The target is a DUF222 domain-containing protein from Kineococcus radiotolerans, possibly just one domain of it. The binding site is a stretch of helices and loops that mixes charged and hydrophobic side chains.

Target sequence: MPVRQAERVTDEDVPPDVATYQHHLQQLRSVDTDHDHAALTAALNDPDQLAGDAAAVDHLDRVAAQHSSAASFTAWLRQHEDLFPADSYCHHRAQQWLTLKHLQQNPQTPLSLAELDDWTQRQLSHHSDSPPHLRALADSGRTRRIRPLAQARLGQL

The binder is an antibody Fv, with heavy chain (HC) and light chain (LC) each numbered sequentially. Residues without a chain label belong to the target.

Starting design: VH: EVKLQESGAELVKPGASVKLSCKASGYNFKKAYMDWVKQRPGQGLEWIGNILPRRGNTNYNEKFKNKATLTVDTSSSTAYMQLSSLTSDDSAVYYCARKDSFLFVVGGPPLVFWGQGTSVTVSS VL: DIVMTQSQKFMSTSVGDRVSITCKASQNKYFYYSWYQQKPGKSPKPLIYWGSTRDTGVPDRFTGSRSGTDFTLTISNVQSEDLADYFCEQNQRIPYTFGAGTKLELK

Backbone model:
């Protein structure tokens, strides 16, 4: 059953799961990443686990994007190790980011596309400037969107 | 600093069982996998399996699933491995070890933190 | 299972020499592997991971390389402290698997 009206979206009540997500995003964006542990803990411990986890992953993605190297992002991750159990979404996303950053720092490293998930392949197709990486993705990228994007970007090099 | 302290050497008879321990400190024990590795002289290293303490879930090398049982006591930050129906082939040094998840790169992270090893000798 | 084969159990060399320790994977599925060093009476320690990345404090005379399913650890200008067992490992697929090891001996 849809929760939205058939009419145009208005400034009326935000659904509780969206409100929870936006609350945590606001809290996380209001603190500097050297002081974000309490806000991230609050998101991860929210009774609405889907909304809290989504906000935590959004924050992790934002922090990862701020770091140009795997080493500097790793320093942030170690400060938050207690928040990221090995079986959590955030732990998995952190590993995806570390993989991506290492491949970006090592443009001659061959890709094992069978071992790279769709998210990582998509990130490389959008952001890699490595001709070997783009060629592998153009030839054997997993999705119909990845292969043409990598081909177009390879042609622009 | 991550430290893994293993129990002392064991001398046991064929057919018996033994329970080895690995006490962890310097990290959140519940939130990282603990791996176990067997080393026989001249035979190299064999991965036995791992356990995630917070859920108790395990992955076993099929070769060892009827030999080794991995458990934890989260209140003492201690991992255990029970070896059953011991034979001379079970005589080895057994290590607990942990990956550094944040040293992760393509190809998976290596086992960085190792206990000192527990020698098990099975003799008749 | 991925079998990692180190065909030479022992290698003898002299200080200053160049030695290559080889490891062969049974399948061409992984682009990266790790090398571990184990000195007598000690636990294994990672030496090289990701095929060519040295762990902290590892001298640059240690290099890793790959050709297909063949992985090579090369030690240039061998020193007496390099006397150890060397193991390769794949750790992308359960069960994780190791080579049987190569013992480097100095004459």

All structures and binding effects here come from computation rather than measurement. Each mutant is made from, and compared with, the best design so far.

## LC F31D

Q: LC Phe31, in CDR-L1, lies against Pro110, Leu111 and Ser112. What does F31D do?

A: It brings a large predicted loss, and the complex cannot be modelled reliably. A small, charged side chain probably suits this partly hydrophobic loop poorly. Phenylalanine stays.

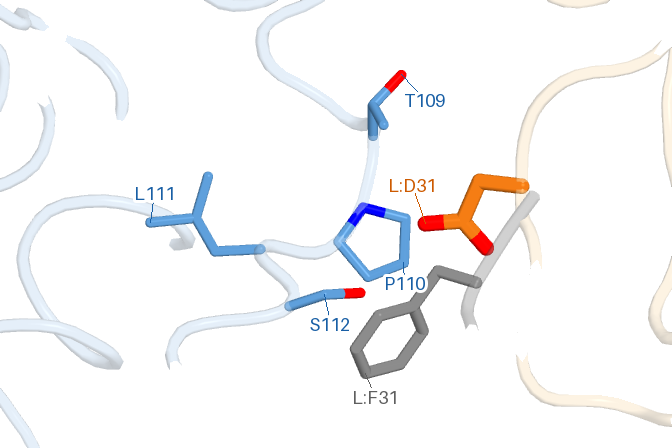
LC F31D near Thr109 through Ser112, with old side chains gray, new ones orange and target residues blue. Only one of the repeated predictions is pictured each time, with dashes for its possible hydrogen bonds; the text counts only contacts that most of the models share.

## LC Y30F/Y32L

Q: LC Tyr30 has no steady target contact, while LC Tyr32 touches Thr109. How does Y30F/Y32L fare?

A: The pair is predicted to weaken binding sharply and is dropped. No dependable pose emerges, so neither substitution can be singled out.

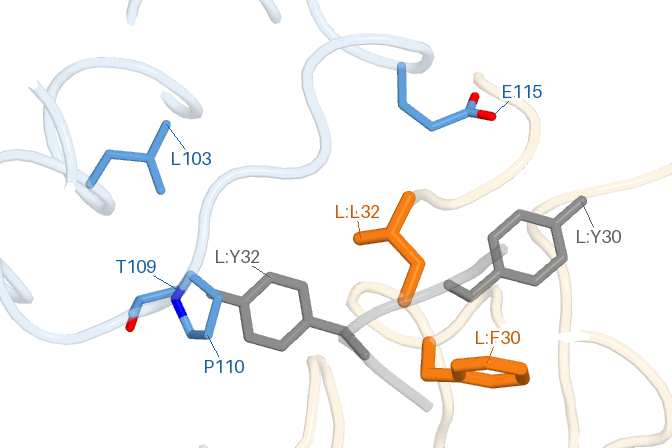
LC Y30F/Y32L, overlaid on the earlier pose, with Leu103, Thr109, Pro110 and Glu115.

## HC R55N

Q: HC Arg55, in CDR-H2, forms a salt bridge with Asp87. What happens with R55N?

A: A predicted gain, and the substitution is kept. Asparagine hydrogen-bonds to Asp87 instead. Since HC Arg54 already pairs with that aspartate, a short, neutral partner may fit better than another positive charge.

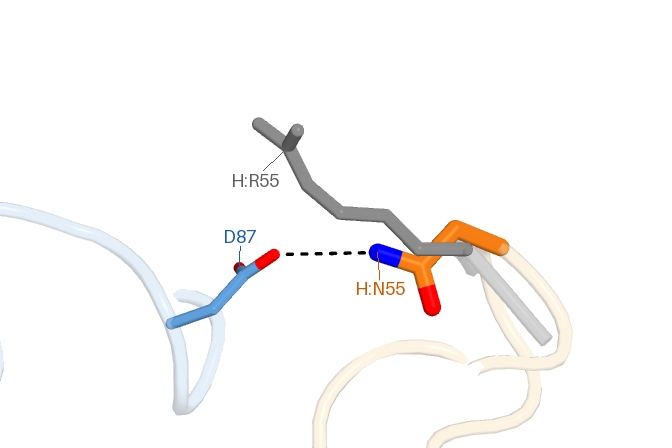
HC R55N beside Asp87.

## HC K31N/L103V

Q: HC Lys31, in CDR-H1, touches Asp82 and Pro85 and hydrogen-bonds to the Asp82 and Ala86 backbones. HC Leu103, in CDR-H3, grazes Arg78. What about K31N/L103V?

A: This mutant is predicted to strengthen binding, and both substitutions carry forward. HC Asn31 keeps those hydrogen bonds and adds one to the Glu81 backbone. HC Val103 makes no steady contact, and LC Gln92 loses a hydrogen bond to Glu115. The added backbone bond may help, though neither substitution is tested alone.

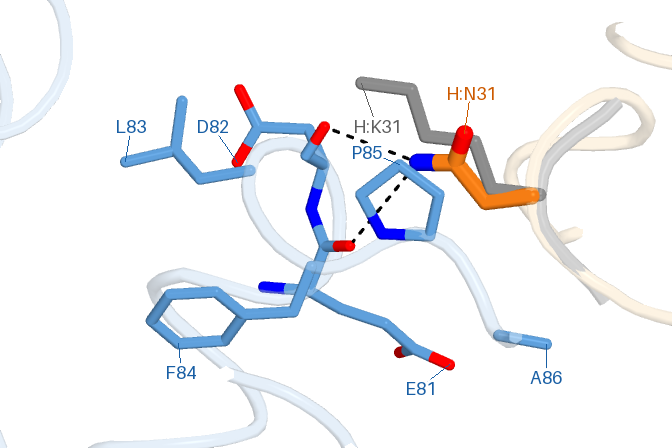
HC K31N along Glu81 through Ala86.

## HC F102W

Q: HC Phe102, in CDR-H3, sits against Leu77, Glu81 and His91. What does F102W change?

A: The result is a predicted gain, so tryptophan is adopted. It retains those neighbours and also reaches Arg78, Phe84, Ala94, Gln95 and Leu98. The larger ring system likely fills the space between the helices more completely.

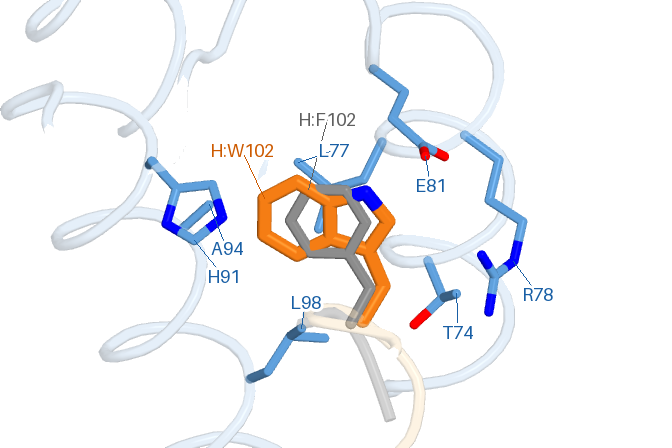
HC F102W among Thr74, Leu77, Arg78, Glu81, His91, Ala94 and Leu98.

## HC F104H

Q: HC Phe104 now rests against His102. How does F104H compare?

A: Predicted binding is essentially unchanged, and phenylalanine stays. The smaller, more polar histidine only brushes His102, suggesting that close contact here contributes little.

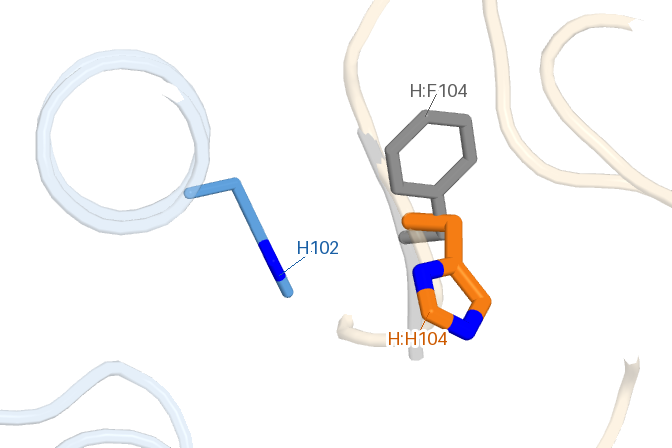
HC F104H next to His102.

## HC D100W

Q: HC Asp100, in CDR-H3, makes a salt bridge with Arg78. What follows from D100W?

A: A large predicted loss rules it out. The new tryptophan lies against Arg78, but the salt bridge is gone and HC Trp102 loses its own contact with that arginine. Bulk seems a poor replacement for a complementary charge.

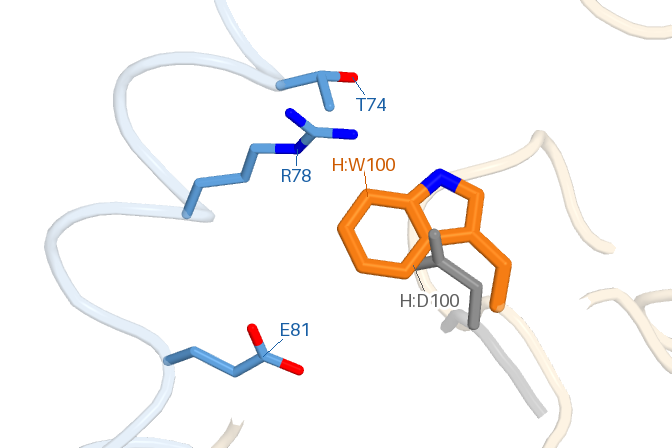
HC D100W with Thr74, Arg78 and Glu81.

## HC F104Q and LC W50M

Q: HC Phe104 touches His102, and LC Trp50, in CDR-L2, spans His102, Leu103, Asn106 and Thr109. What do F104Q/W50M do?

A: Predicted binding holds about level, and neither is kept. HC Gln104 only skims Leu98 and His102, and LC Met50 skims Leu103 and Thr109. The thinner contacts do not explain the result, but apparently neither ring is essential.

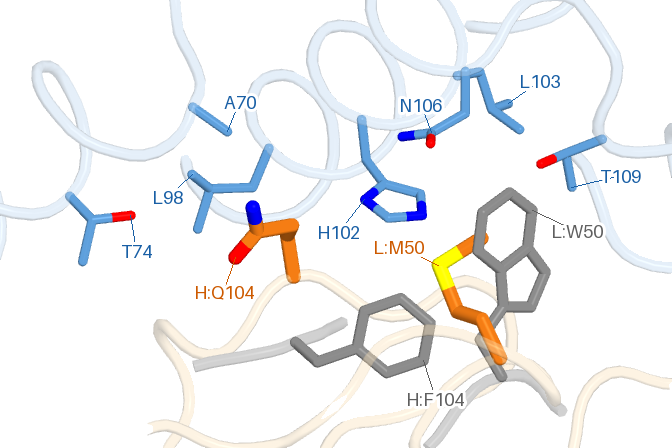
HC F104Q and LC W50M near Ala70, Thr74, Leu98, His102, Leu103, Asn106 and Thr109.

## HC N31F/S101Y

Q: HC Asn31 touches Pro85 and hydrogen-bonds to the Asp82 and Ala86 backbones. HC Ser101, in CDR-H3, hydrogen-bonds to His91. How does N31F/S101Y fare?

A: Together they are predicted to strengthen binding, and both are retained. HC Phe31 lies along Asp82, Leu83, Phe84 and Pro85, preserving the backbone bond to Ala86. HC Tyr101 meets Ala86 and His91, and its backbone hydrogen-bonds to Gln95.

Nearby, HC Asn28 takes over hydrogen bonding to the Asp82 backbone, and HC Trp102 gains a bond to Glu81 but leaves Phe84. The HC Arg98 salt bridge to Glu81 and the LC Tyr30 contact with Glu115 disappear. Broader aromatic coverage plausibly outweighs these losses, though the credit cannot be divided.

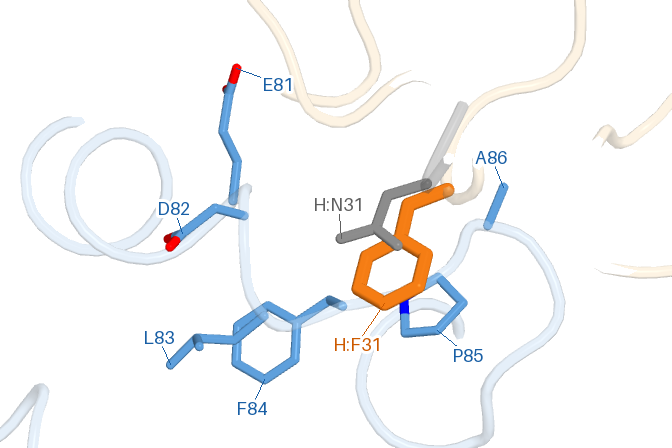
HC N31F along Glu81 through Ala86.

## HC V103Q/V106Y

Q: In CDR-H3, HC Val103 now grazes Arg78 and HC Val106 touches Thr99. What comes of V103Q/V106Y?

A: The mutant shows a large predicted loss and is discarded. Its pose is too uncertain to reveal a cause, although either substitution might disturb the loop's fit.

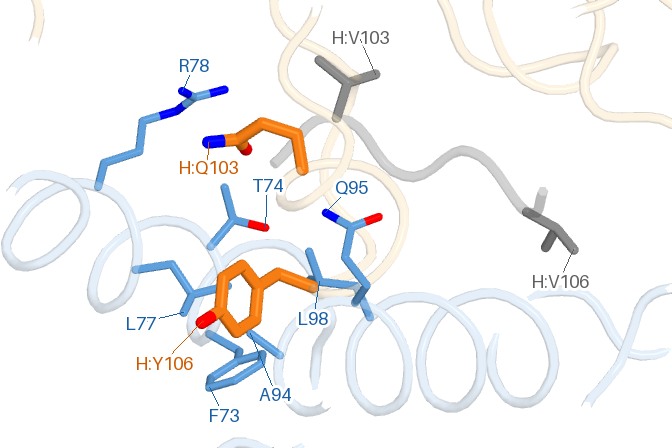
HC V103Q/V106Y, overlaid on the earlier pose, with Phe73, Thr74, Leu77, Arg78, Ala94, Gln95 and Leu98.

## HC R98K and LC Y32F

Q: HC Arg98, at the base of CDR-H3, only just reaches Glu81. LC Tyr32 now touches Ser112 and hydrogen-bonds to the Pro110 and Ser112 backbones. What about R98K/Y32F?

A: There is no appreciable predicted change, so the originals remain. Neither new residue holds a steady target contact, which suggests the tyrosine's hydrogen bonds are dispensable, at least with a ring still present.

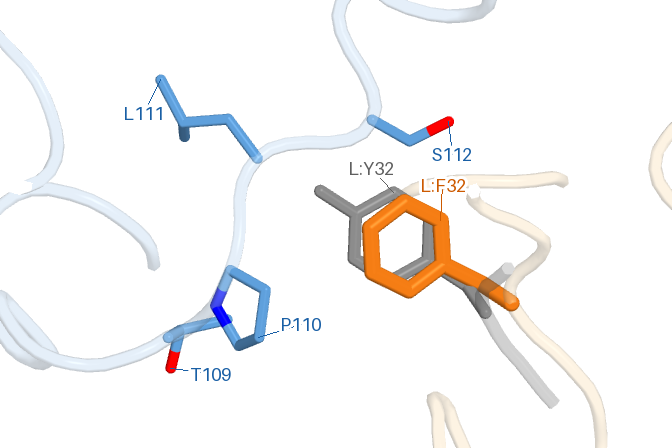
LC Y32F beside Thr109 through Ser112.

## HC W102T

Q: HC Trp102 contacts Leu77, Arg78, Glu81, His91, Ala94, Gln95 and Leu98, with a hydrogen bond to Glu81. What does W102T do?

A: It is predicted to weaken binding greatly, leaving no trustworthy pose. Threonine is probably too small for a space that phenylalanine fills partly and tryptophan more fully. Tryptophan stays.

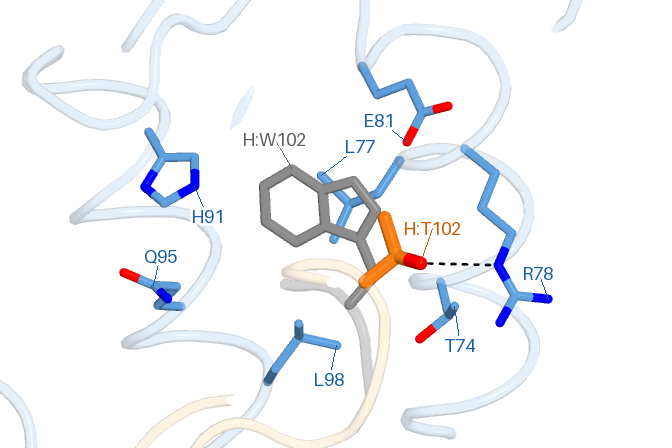
HC W102T among Thr74, Leu77, Arg78, Glu81, His91, Gln95 and Leu98.

## HC R54F/V106N

Q: HC Arg54, in CDR-H2, touches Pro85 and forms a salt bridge with Asp87, while HC Val106 meets Thr99. How does R54F/V106N compare?

A: The predicted loss is large, and the pair is set aside. No reliable complex is modelled. Removing the charge that faces Asp87 could be responsible, as could making HC position 106 polar.

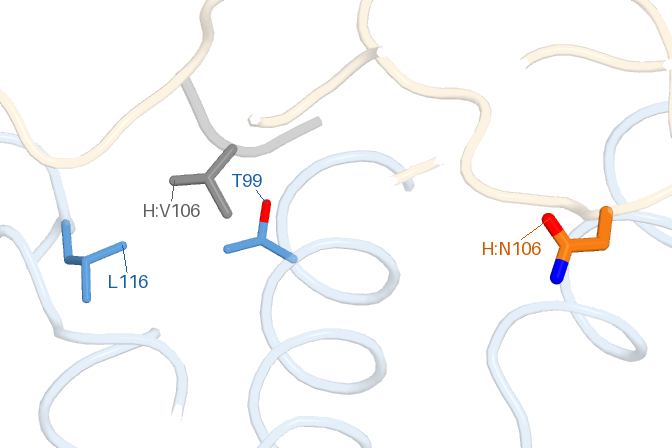
HC V106N, overlaid on the earlier pose, with Thr99 and Leu116.

## HC Y101F and LC Y32E

Q: HC Tyr101 contacts Ala86, His91 and Gln95, and LC Tyr32 hydrogen-bonds to the Pro110 and Ser112 backbones. What happens with Y101F/Y32E?

A: They give a predicted loss and are not kept. HC Phe101 touches His91 and Gln95 but lacks the Ala86 contact and the backbone bond. LC Glu32 finds no steady partner, HC Val106 leaves Thr99, and LC Arg93 loses its salt bridge to Glu115. The missing hydroxyl at HC 101 may matter, or the new glutamate may unsettle the region near Glu115.

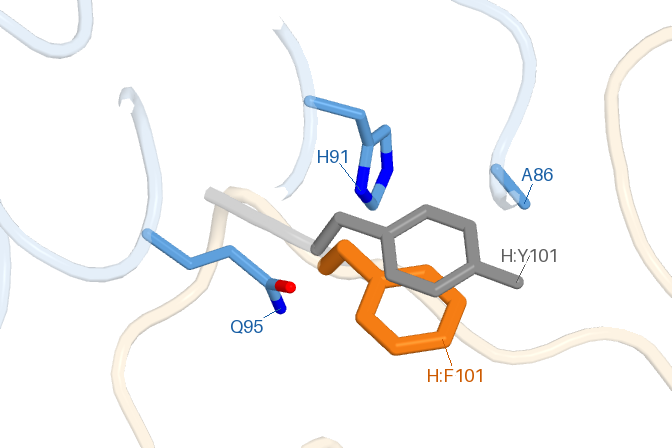
HC Y101F with Ala86, His91 and Gln95.

## HC Y101L and LC W50S

Q: HC Tyr101 spans Ala86, His91 and Gln95, while LC Trp50 covers His102, Leu103 and Thr109. What do Y101L/W50S do?

A: This combination is predicted to weaken binding severely, so both originals stay. HC Leu101 keeps only His91, and LC Ser50 has no steady contact. HC Asn28 loses its bond to Asp82, and HC Phe31 leaves Phe84.

HC Arg98 regains Glu81, HC Trp102 regains Phe84 and HC Val105 meets Gln95, apparently without compensating. Shrinking both side chains probably sacrifices too much surface, though their shares are unknown.

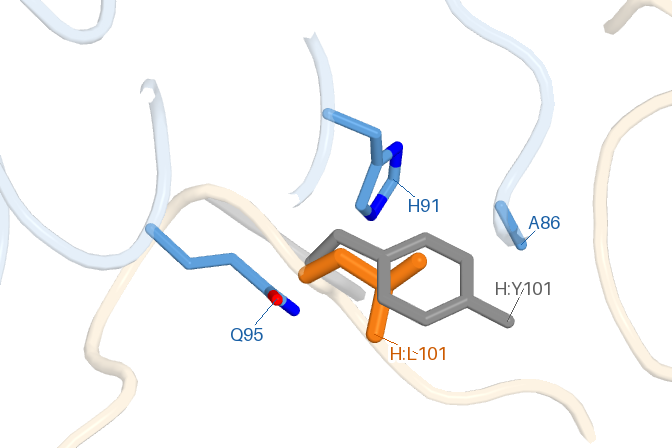
HC Y101L with Ala86, His91 and Gln95.

## The final design

The best design overall is the N31F/S101Y mutant. Relative to the start it carries HC K31F/R55N/S101Y/F102W/L103V and an unchanged LC, with a large predicted gain and a confidently modelled interface.

Final design: VH: EVKLQESGAELVKPGASVKLSCKASGYNFKFAYMDWVKQRPGQGLEWIGNILPRNGNTNYNEKFKNKATLTVDTSSSTAYMQLSSLTSDDSAVYYCARKDYWVFVVGGPPLVFWGQGTSVTVSS VL: DIVMTQSQKFMSTSVGDRVSITCKASQNKYFYYSWYQQKPGKSPKPLIYWGSTRDTGVPDRFTGSRSGTDFTLTISNVQSEDLADYFCEQNQRIPYTFGAGTKLELK

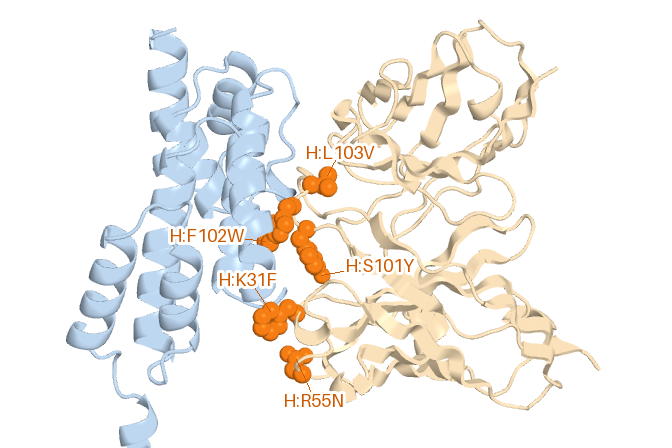
The final complex, with the target pale blue, the binder pale orange and side chains that differ from the start as orange spheres.

## What this target wants

The predictions favor an interface centred on tryptophan at HC 102, between the helices bearing Leu77 and Leu98. They also favor, as a pair, phenylalanine at HC 31 along the Asp82 to Pro85 stretch and tyrosine at HC 101 against Ala86 and His91.

Around that core, they favor aspartate at HC 100 facing Arg78, asparagine at HC 55 facing Asp87, and phenylalanine at LC 31 against the Pro110 loop. Arginine at HC 54 and valine at HC 106 look worth keeping, though they are changed only in pairs. HC 104 tolerates histidine or glutamine, and in paired substitutions LC 50 accepts methionine and LC 32 phenylalanine.

The clearest things to avoid are a small residue at HC 102, bulk in place of the charge at HC 100, and aspartate at LC 31. Less certainly, the predictions also argue against nonaromatic residues at LC 32 and against shrinking HC 101 and LC 50 together.